# Substitutions in a nanobody designed against a Spirurina PID domain-containing protein

The target was a PID domain-containing protein from Spirurina.

Target sequence: MSTLTINSNSAAQFFTFPFRRRKQRYTINPPDENYNVIYLGNVLTIMAKGDECVEKPLNLMWKTYCSKQRVDLSMKLSITRSGLKAETKQLGVTEYWAHRITYCVAPSDYPRLFCWVYKHEGKRMKPDLRCHAVLCKRTSDPFIMERRLIEYLQTALQLTSLKKENISISK

Starting nanobody, numbered sequentially like the target: QVQLQESGGGLVQAGGSLRLSCAASGSTSNIDYMGWYRQAPGKQRELVAVILLKYIKYADSVKGRFTISRDNAKNTVYLQMDSLRPEDTAVYYCNATDATSTDDEYWGQGTQVTVSS

Here is the predicted structure of the unmutated complex.
Amino acid sequence: MSTLTINSNSAAQFFTFPFRRRKQRYTINPPDENYNVIYLGNVLTIMAKGDECVEKPLNLMWKTYCSKQRVDLSMKLSITRSGLKAETKQLGVTEYWAHRITYCVAPSDYPRLFCWVYKHEGKRMKPDLRCHAVLCKRTSDPFIMERRLIEYLQTALQLTSLKKENISISK
Amino acid sequence: QVQLQESGGGLVQAGGSLRLSCAASGSTSNIDYMGWYRQAPGKQRELVAVILLKYIKYADSVKGRFTISRDNAKNTVYLQMDSLRPEDTAVYYCNATDATSTDDEYWGQGTQVTVSS
């Protein structure tokens, strides 16, 4: 079990970033799917949505990051139609499925942080909701990521509903 | 190569208004994100208001008092600041990013806003 939980420090599981070539000047694409970030870890939370569910987790992760003298956990974070894909050098790929991402935000008080709340598989009837956070390169990246992820989450919910409907019909 | 030029800062009494402007020049055809950040002495820089394409975001502390707008023809972003409070005192920085790169972001030099009580 990879330890991605942080109550007061980084629980680091990491993999190599696949490098992405800089886009050509002529390419008029949406912002990159991939962001080179520093993973700050995750903290347990009790609410699935709203700024209150991330306020204390973000404060804890940020304080921990600022107080530590350690090697940063580099991560390539990709925003996809199926959710988030996190790649680190040492642990390979971790996927955060869209239907389990309950919230995401670019918090105004932390201009380079982006975070999401994920419903991990809980044990024995206990929910396991965690706020995950990353430190972005550009101060604009968190809001760009927020808008992209929200759009993809909405699309994924629609596709999931259609798949469930199709499966029921085919029975 | 994008240059950002801020203007409109200054000294104003509490309850007053200021309008900040930030003009982008140079290779601006791919700028899709512009906005304002501020930093008070001893504090971290924080978001004030930003525009990404059709989306606008404000910090909670300024909602209802500040209005961001953008003139795409002039590549200029504005911040109308009304009902100013002493806690709005800070250096205000313009920020812009290039839609075609994840590495290119641009900052203005900052403009001081001082709100006296």

Every structure and binding effect described here was predicted by computation, not measured.

## The CDR loops and target residues 137 to 151

The first candidate carried E105A in CDR3, where the binder's Glu105 had rested against target Arg138 and hydrogen-bonded to Thr139. It was predicted to be a much looser binder than the starting design, which remained the current lead. It could not be placed reliably on the target, probably because alanine cannot supply the carboxylate's hydrogen bonds.

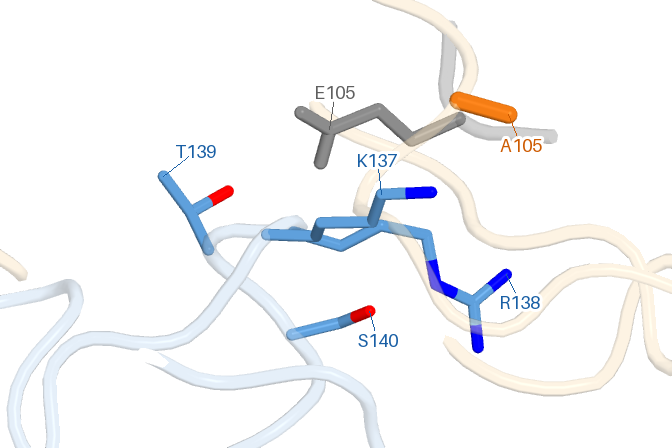
E105A beside target Arg138, Thr139 and Ser140, with the old side chain gray, the new one orange and target residues blue. Here and below, any dashes link polar atoms that lie close in one sampled model; the description keeps to bonds found in a majority of the models.

K57L replaced a CDR2 lysine that touched target Phe143, hydrogen-bonded to the Ala106 backbone and formed a salt bridge with Glu146. The substitution was predicted to disfavor binding strongly. No dependable pose emerged, suggesting that a hydrophobic side chain could not stand in for the charged amine.

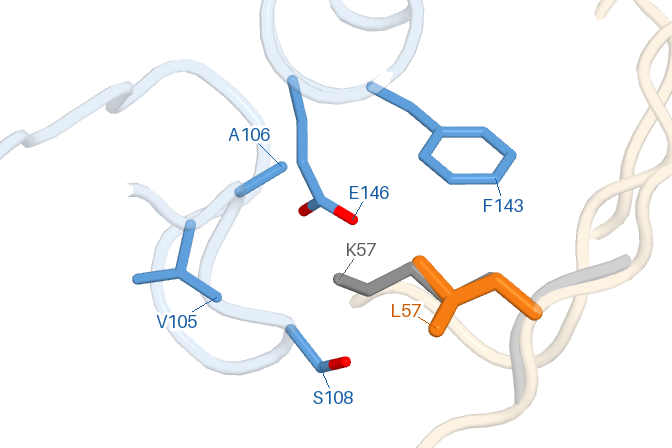
K57L beside target Ala106, Phe143 and Glu146.

The next candidate combined Y55D, S101N and T102K. In the binder, Tyr55 had lain against target Arg147 and hydrogen-bonded to Glu151, while Ser101 and Thr102 bonded to Arg138 through their backbones. As modeled, the combination appeared to impair binding severely. Its placement was uncertain, and no single substitution could be blamed.

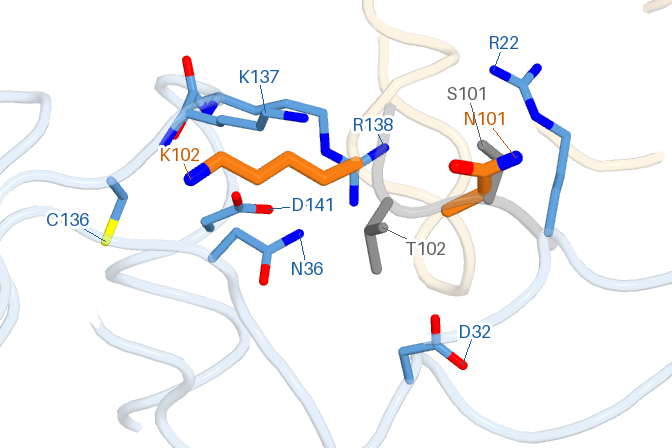
T102K and S101N near target Asp32, Lys137 and Arg138.

D32M, D98Q and D103E altered three binder aspartates: Asp32 had no stable contact, Asp98 bonded through its backbone to target Arg138, and Asp103 paired with target Lys137. This variant's predicted grip was looser than before. Its pose was unreliable, so contacts offered no explanation.

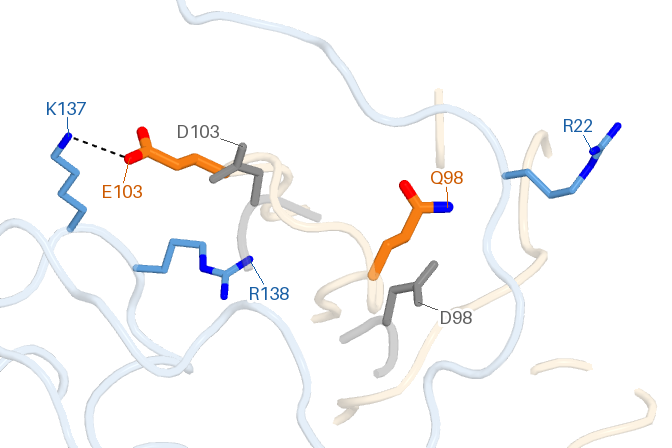
D103E and D98Q near target Lys137 and Arg138.

Y33N replaced the CDR1 tyrosine covering target Ser140 and Phe143. On this prediction, it would make binding much weaker. The complex was poorly defined, plausibly because a small amide could not cover the phenylalanine as an aromatic ring had.

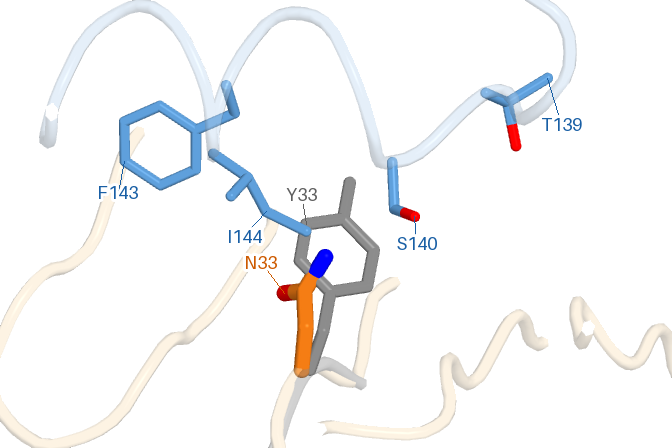
Y33N beside target Ser140 and Phe143.

K57G removed the binder side chain that reached target Ala106, Phe143 and Glu146. The result was a far looser predicted binder than the current lead. Like leucine, glycine gave no trustworthy pose, supporting the inference that the lysine's polar interactions mattered.

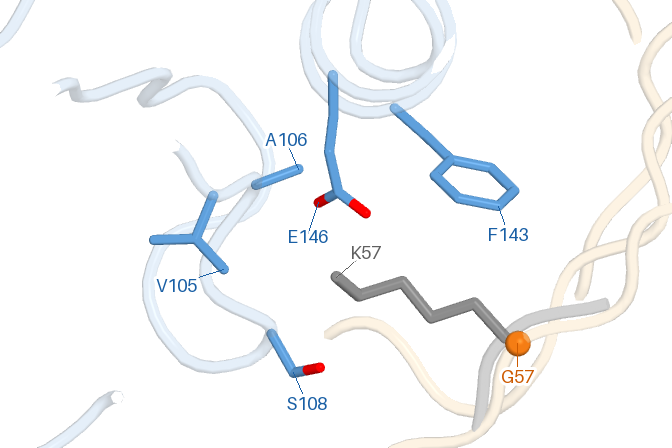
K57G beside target Ala106, Phe143 and Glu146.

## CDR3 and the surface around target Arg138

T97A, A99S and T100S were introduced together. The binder's Thr97 had contacted target Arg138 and hydrogen-bonded to Ser140, Ala99 had grazed Pro31, and Thr100 had no consistent partner. The set was predicted to favor binding strongly and became the current lead.

The pose shifted, and Ala97 only brushed its former partners. Ser99 now met target Ile144 and bonded through its backbone to Arg148, while Ser100 lightly touched target Asp32. Binder Tyr33 gained target Ile144, and binder Thr102 exchanged its Arg138 bond for contact with target Tyr35. Binder Glu105 traded one hydrogen bond to Thr139 for closer packing there. Smaller side chains at 97 and 100 may have let the loop settle, although no substitution was isolated.

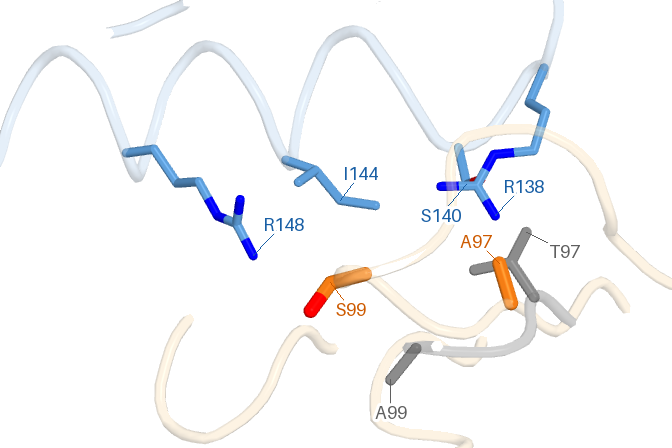
A99S and T97A among target Arg138, Ser140, Ile144 and Arg148.

T102W enlarged the binder residue now resting on target Tyr35. In the model it appeared to impair binding greatly. Tryptophan lost that contact and merely skimmed target Asn34, Lys137 and Arg138, as though its rigid rings did not fit.

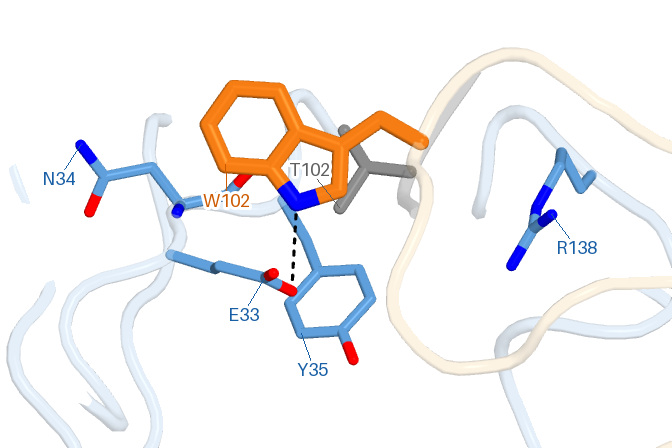
T102W near target Asn34, Tyr35 and Arg138.

S99W replaced the binder serine adjoining target Ile144 and Arg148. The variant's computed grip was far looser than before. Tryptophan leaned on Arg148 but lost the backbone bond and the Ile144 contact, and in the shifted pose binder Glu105 lost a hydrogen bond to target Ser140. The added bulk probably displaced the loop.

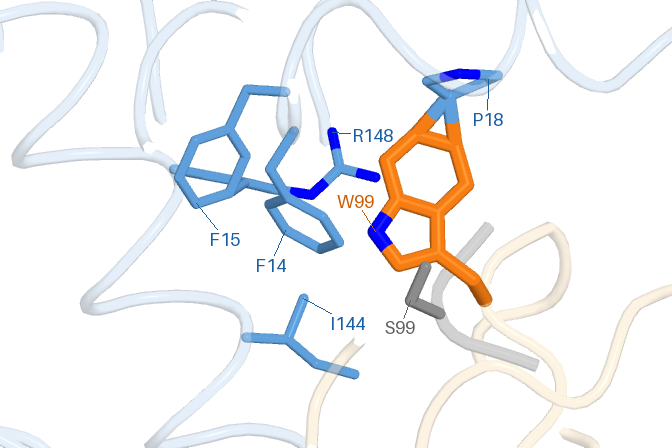
S99W beside target Ile144 and Arg148.

T102V exchanged a hydroxyl for a methyl group in the binder residue facing target Tyr35. It was predicted to make binding weaker. Valine kept that contact, but binder Tyr37 lost target Pro111. This polar surroundings may prefer a polar residue, though the local contacts did not explain the decline.

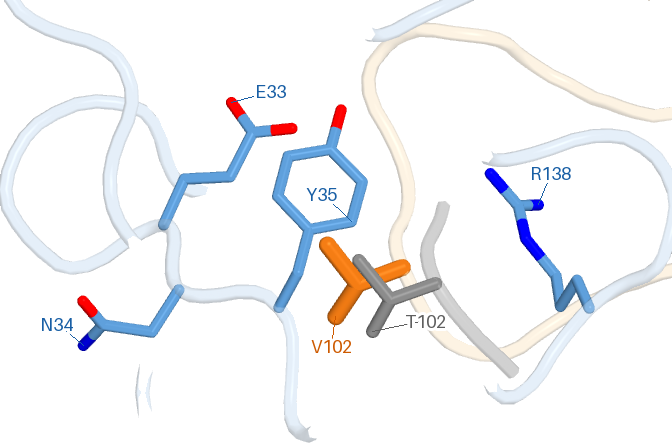
T102V beside target Glu33, Asn34 and Tyr35.

N95S shortened a CDR3 residue that scarcely reached target Ser140. The candidate was predicted to be about as tight a binder as the current lead and was not retained. Serine made no lasting contact, suggesting that the asparagine's had contributed little.

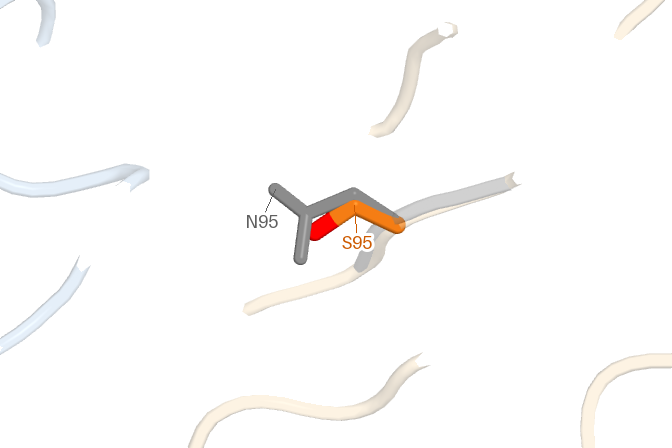
N95S, with no target residue close enough to be drawn.

## CDR2 on the target helix and CDR3 on the target loops

Y55Q, N95W and E105I came next. The binder's Tyr55 had contacted target Phe143, Arg147 and Glu151, Asn95 lay at the margin of Ser140, and Glu105 hydrogen-bonded to Thr139 and Ser140. Together they were predicted to disfavor binding heavily. No reliable pose was found; removal of the carboxylate, as in E105A, was one possible cause.

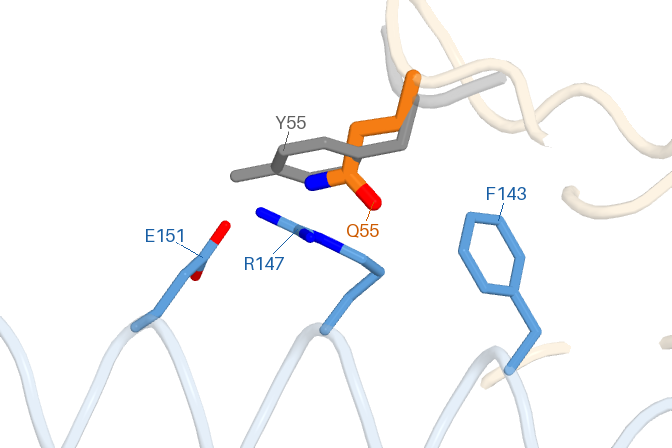
Y55Q beside target Phe143, Arg147 and Glu151.

V50M, Y55D and D103N altered the binder's Val50 on target Phe143, Tyr55 on the same helix, and Asp103 opposite target Lys137. The modeled set appeared to impair binding severely. Met50 kept Phe143 and Asp55 paired with Arg147, but Asn103 exchanged its salt bridge for a backbone bond to Arg138. The pose moved, and despite gains elsewhere, binder Tyr33 lost target Ile144 and binder Tyr37 lost Pro111 and its Thr139 bond. These losses presumably outweighed the new contacts.

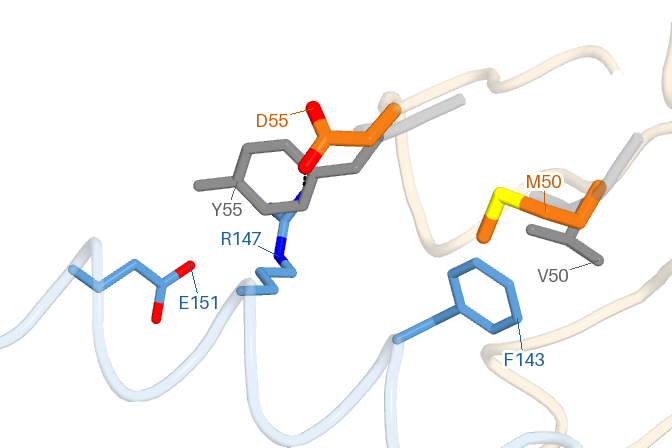
Y55D and V50M beside target Phe143, Arg147 and Glu151.

Y33H, D104Q and E105D changed the binder's ring over target Phe143 and Ile144, a residue whose backbone bonded to Arg138, and the glutamate at Thr139 and Ser140. The variant's predicted grip was much looser than before. Its pose was unresolved. Aspartate may have been too short at 105, but the other substitutions could equally have been responsible.

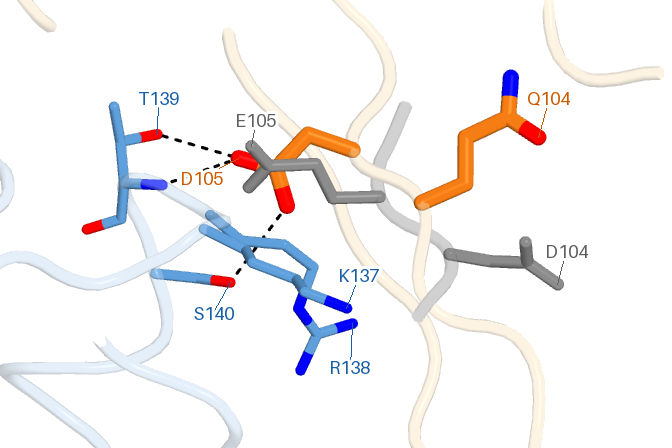
E105D and D104Q near target Arg138, Thr139 and Ser140.

Y55S, S101N and T102K replaced the binder's Tyr55, hydrogen-bonded to target Glu151, Ser101, backbone-bonded to Arg138, and Thr102, adjoining Tyr35. On this prediction, binding would be little different, and the current lead stood. Ser55 kept target Phe143 and Arg147 but lost Glu151, and Asn101 preserved the backbone bond. Lys102 contacted target Asn34 and Tyr35 and formed a salt bridge with Glu33, perhaps offsetting the lost tyrosine.

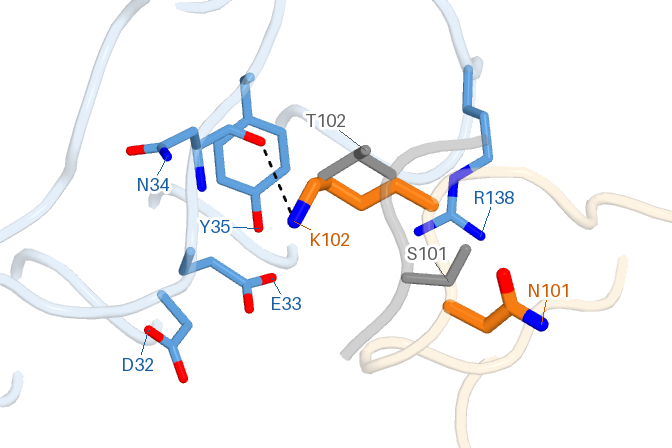
T102K and S101N among target Glu33, Asn34, Tyr35 and Arg138.

S101K alone lengthened the binder residue whose backbone bonded to target Arg138. The resulting binder was predicted to be tighter and became the current lead. Lysine kept that bond and added a salt bridge with target Asp32, the likely source of the gain. Binder Lys54 and Tyr55 also reached target Thr27 and Ile28, respectively.

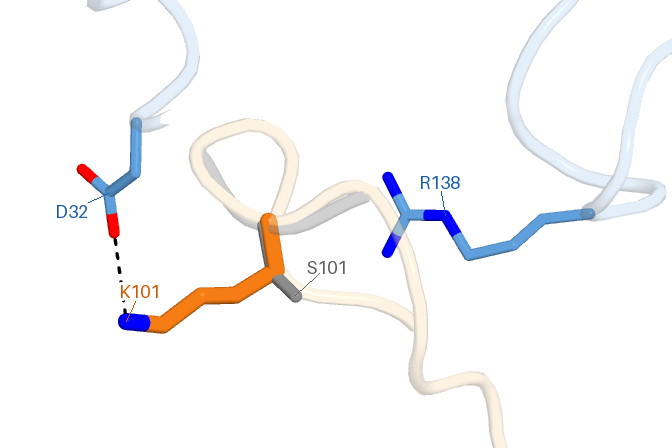
S101K beside target Asp32 and Arg138.

Y55T shortened the CDR2 residue now spanning target Ile28, Phe143, Arg147 and Glu151. It was predicted to disfavor binding. Threonine retained only Phe143 and Arg147. Binder Leu52 and Leu53 lost target Ile28 and Thr27, respectively, and binder Leu47 lost its backbone bond to target Ser108. The tyrosine's reach probably helped seat CDR2, with nothing here to compensate for its removal.

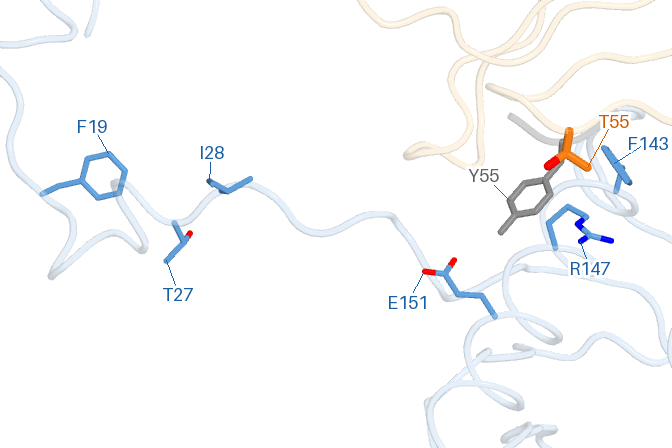
Y55T among target Ile28, Phe143, Arg147 and Glu151.

Y55R, K57P and N95K replaced that same binder tyrosine, the lysine paired with target Glu146, and the asparagine near target Ser140. As modeled, they appeared to impair binding greatly. The binder could not be positioned with certainty, consistent with the earlier losses of Lys57, although that substitution was not isolated here.

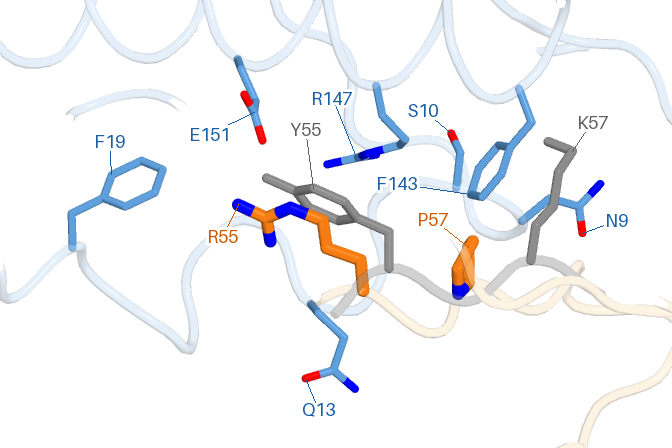
Y55R and K57P near target Phe143, Arg147 and Glu151.

## The interface as a whole

The best design carried T97A, A99S, T100S and S101K. It was predicted to bind far better than the starting nanobody, with a confidently modeled interface.

Final sequence: QVQLQESGGGLVQAGGSLRLSCAASGSTSNIDYMGWYRQAPGKQRELVAVILLKYIKYADSVKGRFTISRDNAKNTVYLQMDSLRPEDTAVYYCNAADSSKTDDEYWGQGTQVTVSS

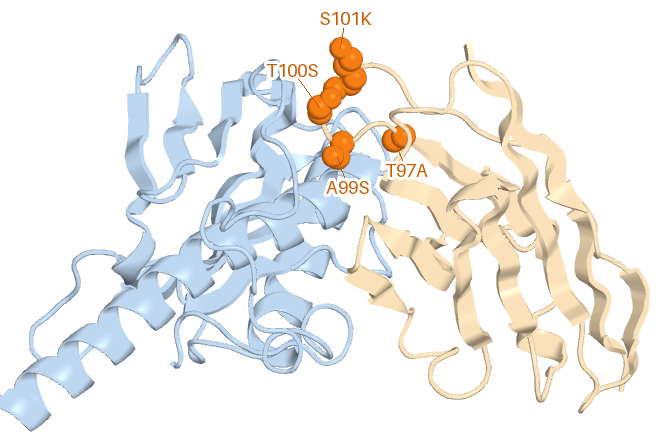
The final complex, with the target pale blue, the binder pale orange and side chains differing from the start as orange spheres.

Against the target helix bearing Phe143, the predictions favored an aromatic residue at binder position 33, a lysine at 57 reaching Glu146 and the Ala106 backbone, and a tyrosine at 55 extending to Glu151. Binder Val50 and Leu52 added hydrophobic contact there, while framework residues Tyr37, Leu47 and Trp107, never varied, rested on the adjacent target loops.

In CDR3, the predictions favored glutamate at 105 for target Thr139 and Ser140, and small residues at 97, 99 and 100, taken as a set. The loop's backbone held target Arg138, with Asp103 facing target Lys137 and a lysine at 101 meeting target Asp32. Position 102 suited threonine, and tolerated lysine in one combination. The predictions argued against tryptophan at 99 or 102, valine at 102, shrinking the tyrosine at 33 or 55 on its own, and removing the charge at 57 or 105.